# Interface edits in a minibinder against a cyanobacterial ankyrin

The binder covered a patch of helices and loops toward the C-terminal end of its target, an ankyrin from Cyanobacteriota. On this surface, aromatic and aliphatic side chains lay among acidic and basic ones. All structures and binding outcomes described here were computed, and none was tested by experiment.

Target sequence: MKEHLSETTTQWLIAKAYNIQNLNCRGENGDTALMKATREGVYSVVQELIDVGVDINARNNDGNNALWFACFGNHYDLIDLLIRANINIDNQNDNGATVLMYAASAGKLEVVKLLLKHHPNLELKNLDDFTAIDFASTIEVLRILKDATKPKSR

Starting binder sequence: SPEAEAKDRFFGELIELFESYIRKLREIAMKRPPKKRRRFLAAADELEGLANQIKEALAAGDYERVEELMAQFLKIVGESLRIMGMEPDN

Modelled complex:
């Protein structure tokens, strides 16, 4: 179906020194083209890379997948795009940290809200046994995570 | 008043989370090399002082001060966890 990249995406890859003959090639810090495009917020390039079947769950040298870069850059449209494309929302990097833990620690309320809509595993622990609610750095993030972790009454 | 009861319950539950965090931080600090252990125990002592001030403000019904102190608490929590998760053990 989507077997070819557009001219624009091909030019973007070449300009960023990625090998158009191997779209899973790794650049600096083990970052793939998908991660680089996500960091830069270039929605059309990210969409095309997903459509041609790149390894969406590749991990860089820190153990982060592309979703981390979408959260770091506050690219809400890319967060939603990557999750709907079945990126692992529960990926734990080399410190055992998820993107939800990162967003909570950074006080990124809108990112936290968006991630929660996609039902991340709230019970995951980093290497020091901290969960996402333990990372909350603002009252607003603490409230929303507390509400998300409450047992539901039947 | 119903509004005050709801605030007391909400902040009371948050204080319990804060005290649980302080205990966890002290526990983890004891597993660290001396330099990191001192930093985490100092953070835990500061957070415990803030938690005591929060309880006093809540008992006095001073909800504006409760929120101000909780924001200070959470800022230290966020910085401590980022340092813990990012720094090498040396």
């Amino acid at each position: 179906m989507k077997e070819h990249l557009s001219e624009t995406t091909t030019q973007w890859l070449i300009a960023k020194a990625y090998n158009i003959q191997n779209l899973n090639c790794r650049g600096e810090n083990g970052d793939t083209a998908l991660m680089k495009a996500t960091r830069e917020g270039v929605y059309s390039v990210v969409q095309e890379l997903i459509d041609v079947g790149v390894d969406i769950n590749a991990r860089n040298n820190d153990g982060n997948n592309a979703l981390w870069f979408a959260c770091f850059g506050n690219h809400y449209d890319l967060i939603d795009l990557l999750i709907r494309a079945n990126i692992n929302i529960d990926n734990q990097n080399d410190n055992g940290a998820t993107v939800l833990m990162y967003a909570a620690s950074a006080g990124k309320l809108e990112v936290v809200k968006l991630l929660l809509k996609h039902h991340p595993n709230l019970e995951l622990k980093n290497l020091d046994d901290f969960t996402a609610i333990d990372f909350a750095s603002t009252i607003e993030v603490l409230r929303i995570l507390k509400d998300a972790t409450k047992p539901k009454s039947r | 008043s119903p509004e005050a009861e709801a605030k007391d319950r909400f902040f009371g539950e948050l204080i319990e989370l804060f005290e649980s965090y302080i205990r966890k931080l002290r526990e983890i600090a004891m597993k660290r090399p001396p330099k990191k252990r001192r930093r985490f125990l100092a953070a835990a002592d500061e957070l415990e002082g803030l938690a005591n001030q929060i309880k006093e403000a809540l008992a006095a019904g001073d909800y504006e001060r409760v929120e101000e102190l909780m924001a200070q608490f959470l800022k230290i929590v966020g910085e401590s966890l980022r340092i813990m998760g990012m720094e090498p053990d040396n």

The 90-residue binder met the target mainly through helices 1 and 3. Helix 1 ran from target Arg143 and Lys146 to the loop around target Phe130, while helix 3 stretched from target Ile139 past Phe135 to Asn95. Each candidate was made from the best design at that point, called the parent, and compared with it.

## Contacts along helices 1 and 3

Predicted affinity for the Lys24→Glu candidate fell sharply. In the parent, this helix 1 lysine formed a salt bridge with target Asp134, hydrogen-bonded to the backbone of Asp129 and rested against Phe130. The candidate could not be placed reliably on the target, but a carboxylate would probably be repelled by this acidic stretch. Lys24 was kept.

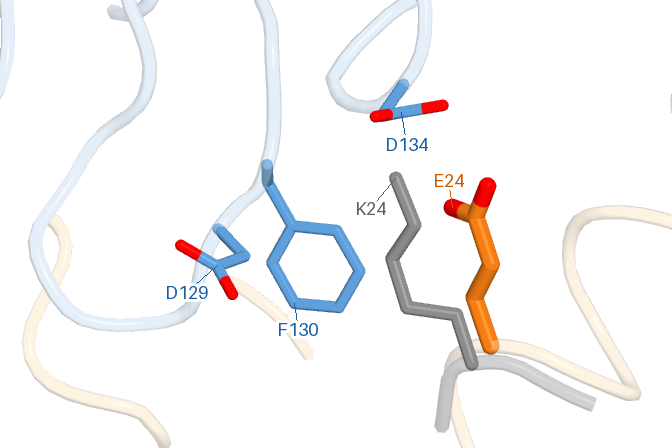
Lys24→Glu beside target Asp129, Phe130 and Asp134, with the old side chain in gray, the new one in orange and the target's residues in blue. Only one of the repeated predictions is pictured each time, with dashes for its possible hydrogen bonds; the text goes by what most predictions agree on, which may be fewer bonds.

Once Phe10→Ala was in the sequence, computed affinity was about the same. The ring, early in helix 1, had lain against target Arg143, whereas alanine made no lasting contact. Some packing against target Lys146 and Asp128 was also lost elsewhere. These contacts apparently contributed little, and the parent was retained.

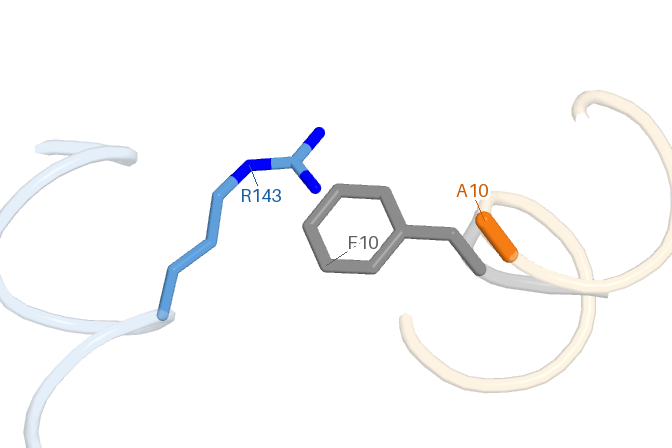
Phe10→Ala beside target Arg143.

Carrying Glu13→Gln and Leu74→Tyr, the modelled complex appeared less stable than the parent's. Binder Glu13 had formed a salt bridge with target Lys146, and Leu74, in helix 3, had sat against target Ser137, Thr138, Ile139 and Leu142. No dependable binding geometry emerged. The lost charge, the bulkier ring or both could have been responsible, and neither edit was kept.

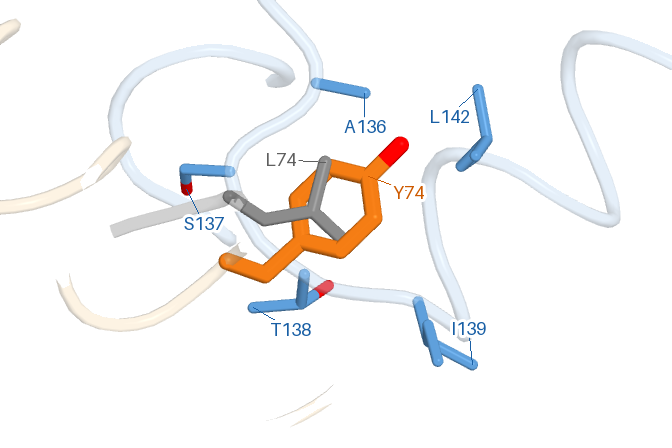
Leu74→Tyr with target Ser137, Thr138, Ile139 and Leu142.

The Lys24→Gln candidate was predicted to engage the target less strongly than the parent did and was set aside. Its position on the target was uncertain. Glutamine can donate hydrogen bonds but cannot replace the salt bridge to target Asp134. Since a neutral side chain cost less than an acidic one, this site appeared to prefer positive charge.

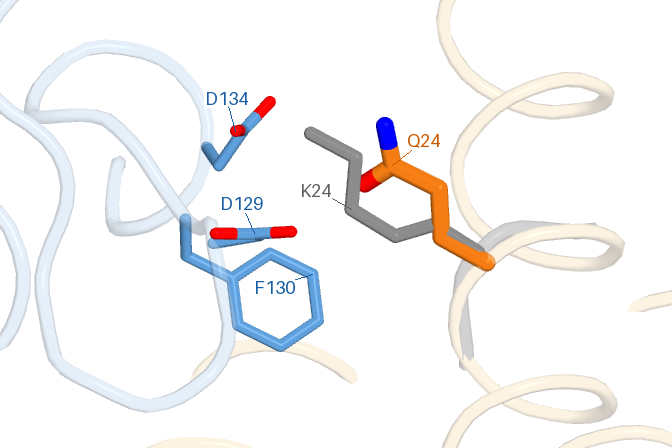
Lys24→Gln with target Asp129, Phe130 and Asp134.

With Met84→Leu, predicted binding stayed roughly level. Near the end of helix 3, methionine had leaned on target Asp128 and Phe130, while the shorter, branched leucine only grazed Asn95 and Asp128. Close packing from this position therefore seemed dispensable, and the parent remained in place.

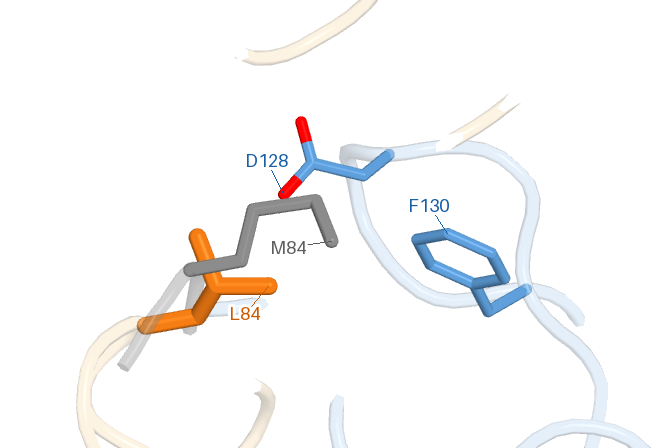
Met84→Leu near target Asp128 and Phe130.

Phe18→Met was essentially neutral for predicted binding. The helix 1 phenylalanine had touched target Leu142, but methionine found no consistent partner, and binder Leu14 lost its contact with target Lys146. Like the ring at position 10, this one seemed to add little. The edit was not carried forward.

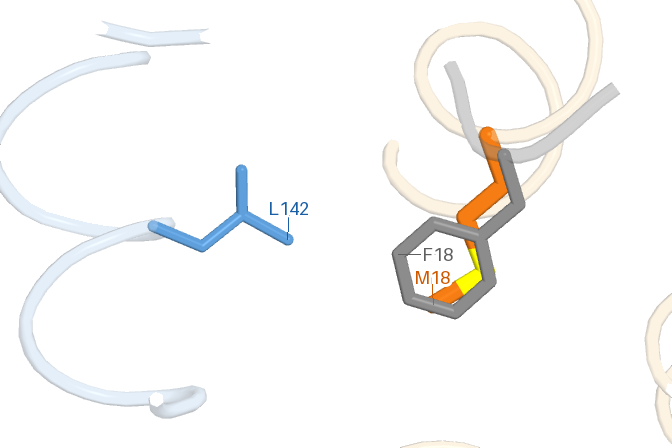
Phe18→Met near target Leu142.

## Helix 3 and the target's loops

Predicted affinity went down for the candidate combining Leu74→His and Leu81→Glu. Binder Leu74 had covered the patch around target Ile139 and Leu142, and Leu81 had lain against target Phe130 and Phe135. The new contacts could not be assigned with confidence. Polar groups plausibly suited these largely nonpolar surfaces poorly, though the share of each edit was unknown. Both were dropped.

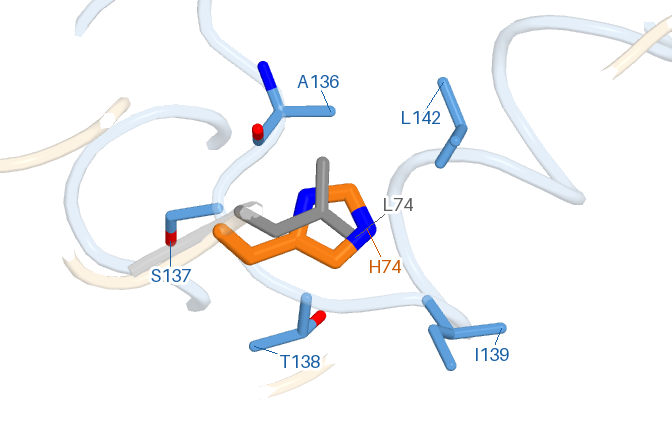
Leu74→His, with the candidate laid onto the parent's pose, near target Ser137, Thr138, Ile139 and Leu142.

Once Gly85→Tyr was in the sequence, expected affinity was much higher. Glycine, at the end of helix 3, had offered only a backbone hydrogen bond to target Asn95. Tyrosine preserved that bond, packed against target Asn95, Asp128, Phe130 and Phe135, and hydrogen-bonded to Asp128. Binder Met86 also came to rest on target Tyr102 and binder Lys24 on target Asp129, while binder Met84 let go of Asp128 and Phe130. A ring tipped with a hydroxyl probably suited this vacant space, which was bordered by both aromatic and polar groups. This candidate became the parent.

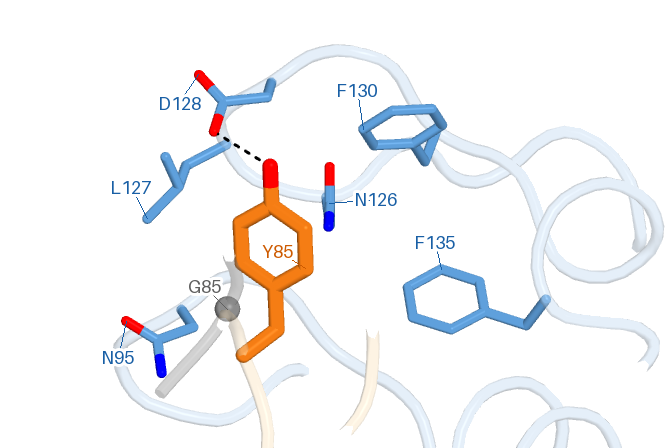
Gly85→Tyr among target Asn95, Asn126, Asp128, Phe130 and Phe135.

Carrying Leu74→Gly and Glu87→Asp, the computed complex appeared far less stable than the parent's, and the pair was discarded. Glycine merely brushed target Ala136 and Ser137, giving up leucine's packing against Thr138, Ile139 and Leu142. Binder position 87, in the terminal loop, had no persistent contact with either side chain. The contacts thus pointed to position 74, where glycine may also have loosened the helix, although the edits were not separated.

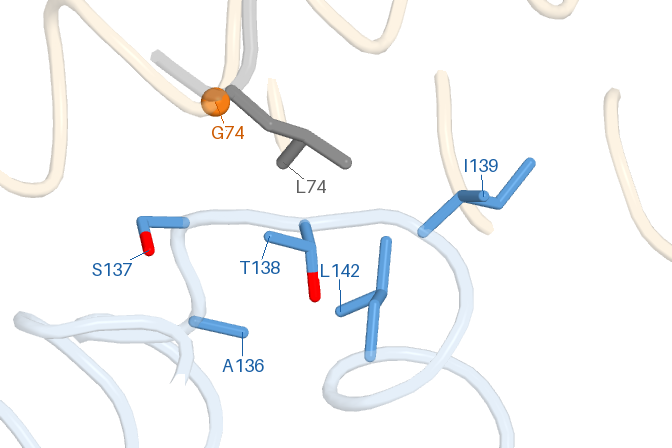
Leu74→Gly facing target Ala136, Ser137, Thr138, Ile139 and Leu142.

The candidate with Leu74→His alone was modelled as engaging the target far less strongly than the parent did. Histidine still reached target Ser137, Thr138 and Leu142, but not Ile139, and helix 1 lost packing against target Leu142 and Lys146. The flat, polar ring seemed a poor substitute for an aliphatic side chain and may have disturbed the seating of the neighbouring helix. Leu74 stayed.

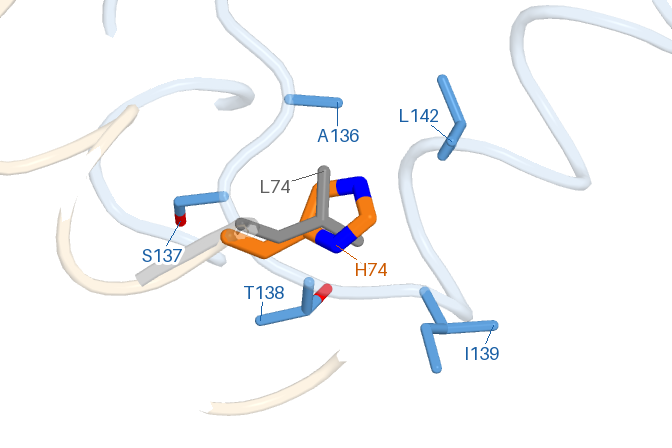
Leu74→His facing target Ser137, Thr138, Ile139 and Leu142.

With Phe11→Tyr and Leu81→Phe together, predicted binding went up. Binder Phe81 kept leucine's contacts with target Phe130 and Phe135 and added Asp134. In helix 1, Tyr11 lightly touched target Arg143, where phenylalanine had made no regular contact. Binder Glu67 gained a salt bridge to Arg143, and Tyr85 exchanged its backbone hydrogen bond to target Asn95 for a hydrogen bond to Asn126. Binder Arg82 lost a hydrogen bond to the backbone of target Ser105, and Lys24 its packing on target Asp129. Better aromatic packing at position 81 was a plausible cause, but neither edit was tested alone. Both passed into the new parent.

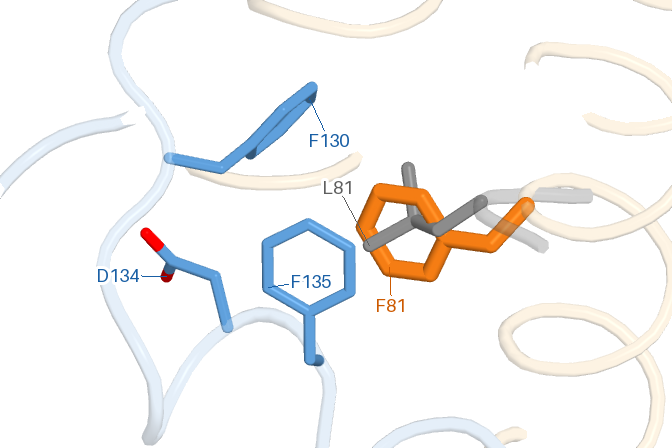
Leu81→Phe against target Phe130, Asp134 and Phe135.

## Around the target helix bearing Ile139 and Lys146

The pairing of Arg32→Lys and Leu74→Tyr was strongly unfavorable for predicted binding and was not kept. In the binder loop after helix 1, lysine maintained arginine's salt bridge to target Asp128, and Tyr74 touched the same target residues as leucine. However, binder Leu17 lost target Ile133 and binder Phe18 lost target Leu142, while binder Tyr21 gained target Asp134. The larger ring may have shifted helix 1, though a cost from the loop edit could not be excluded.

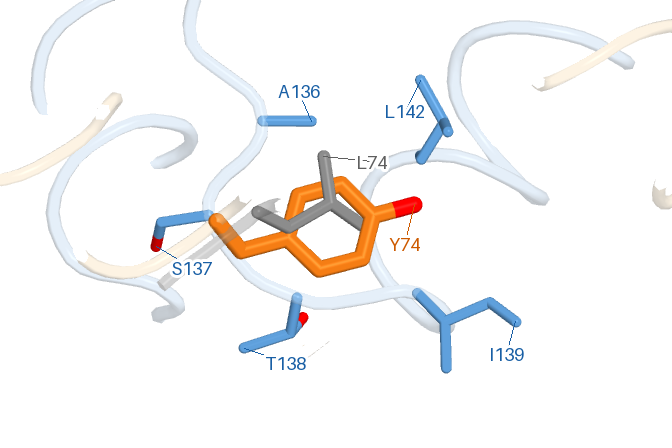
Leu74→Tyr against target Ser137, Thr138, Ile139 and Leu142.

Predicted affinity for the Leu14→Asp candidate rose markedly. This helix 1 leucine had lain against target Leu142 and Lys146, whereas aspartate formed salt bridges with Arg143 and Lys146. Binder Phe10 added a backbone hydrogen bond to Lys146. In helix 3, Val77 reached target Phe135, and Phe81 traded target Phe130 and Asp134 for Tyr102. Complementing the basic side chains was apparently worth more here than hydrophobic contact. This candidate became the parent.

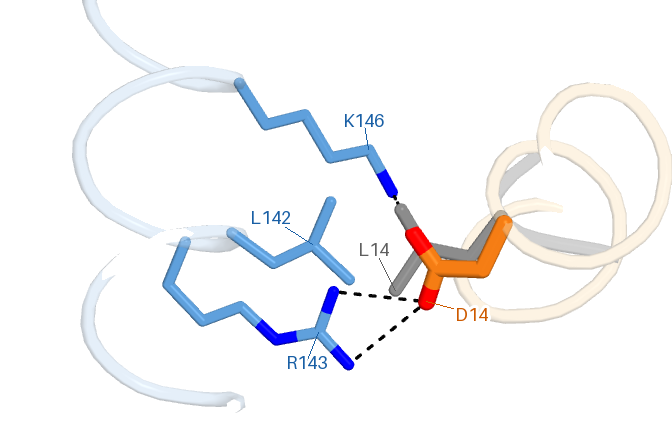
Leu14→Asp beside target Leu142, Arg143 and Lys146.

## The surface on either side of target Phe135

Once Tyr85→Thr was in the sequence, computed affinity was lower. Threonine touched target Asn95 and made a backbone hydrogen bond to it, but lacked tyrosine's packing on Asp128 and Phe135 and its hydrogen bonds to Asn126 and Asp128. New contacts elsewhere, including binder Met84 on target Phe135, did not make up the difference. Like glycine, threonine was probably too short to span the site, and Tyr85 was retained.

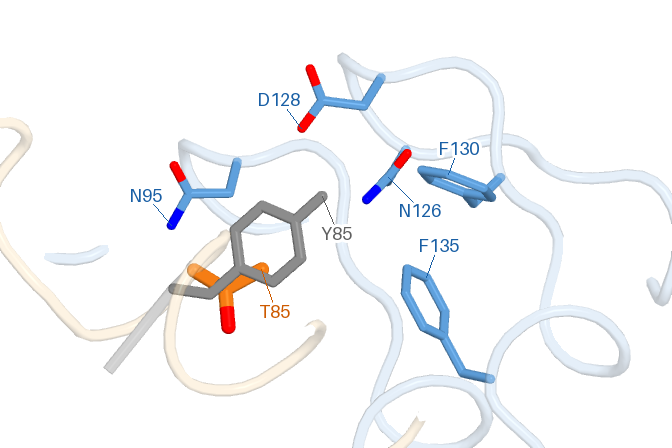
Tyr85→Thr among target Asn95, Asn126, Asp128 and Phe135.

Carrying Phe81→Gln, the modelled complex appeared less stable than the parent's. Phenylalanine had contacted target Tyr102, Ser105 and Phe135, of which glutamine kept only Phe135. Binder Val77 also lost Phe135, and binder Tyr85 lost target Asn95. A flexible amide presumably covered this aromatic surface less well than a hydrophobic ring, and the edit was dropped.

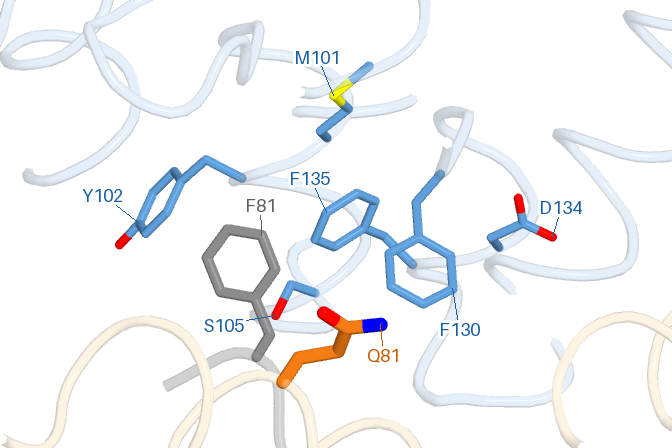
Phe81→Gln among target Tyr102, Ser105, Phe130 and Phe135.

The candidate with Leu17→Tyr and Leu74→Met was predicted to engage the target much less strongly than the parent did. In helix 1, Tyr17 kept target Ile133 and added Leu142, while Met74 kept all of leucine's partners and added target Ala136. Binder Phe81 regained target Phe130 and Asp134. However, binder Glu13 lost its packing and salt bridge with target Lys146, and binder Glu67 lost target Ile139. Crowding around Leu142 was possible, but the contacts did not clearly explain so large a loss or identify the edit responsible. Neither was kept.

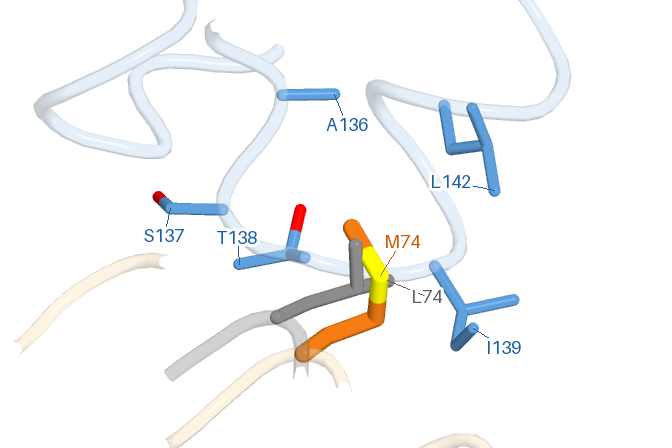
Leu74→Met beside target Ala136, Ser137, Thr138, Ile139 and Leu142.

## The whole interface

The best design carried Phe11→Tyr, Leu14→Asp, Leu81→Phe and Gly85→Tyr. Its interface was modelled with confidence, and its predicted binding was far better than that of the starting design.

Final binder sequence: SPEAEAKDRFYGEDIELFESYIRKLREIAMKRPPKKRRRFLAAADELEGLANQIKEALAAGDYERVEELMAQFLKIVGESFRIMYMEPDN

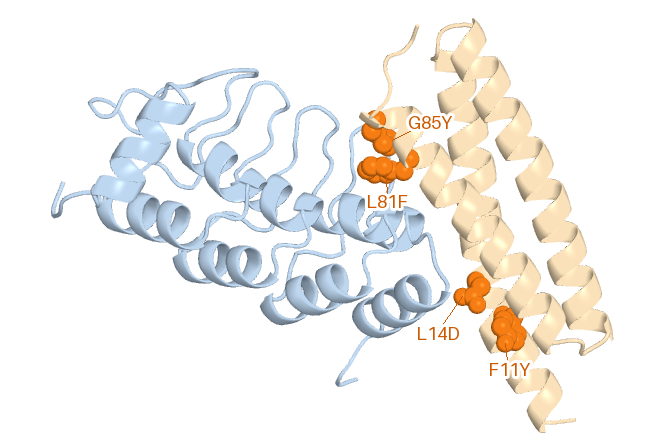
The whole final complex, with the target in pale blue, the binder in pale orange and the side chains that differ from the start as orange spheres.

On helix 1, the predictions favored matched charges: aspartate at binder position 14, facing target Arg143 and Lys146, and lysine at position 24, facing target Asp134. On helix 3, they favored tyrosine at position 85, long enough to reach target Phe135 and hydrogen-bond to Asn126 and Asp128, and a hydrophobic side chain at position 81, with phenylalanine in the best design. Leucine was preferred at position 74, against target Ile139 and Leu142. Every candidate that replaced it fared worse, although only histidine was tested alone.

Binder positions 10, 18 and 84 each tolerated the one substitution tried. The changes to avoid, according to the predictions, were removing or reversing the charge at 24, placing polar side chains at 74 or 81, and shortening the side chain at 85. Added bulk was favored where there seemed to be room, as at 85, but touching more of the target did not by itself improve predicted binding.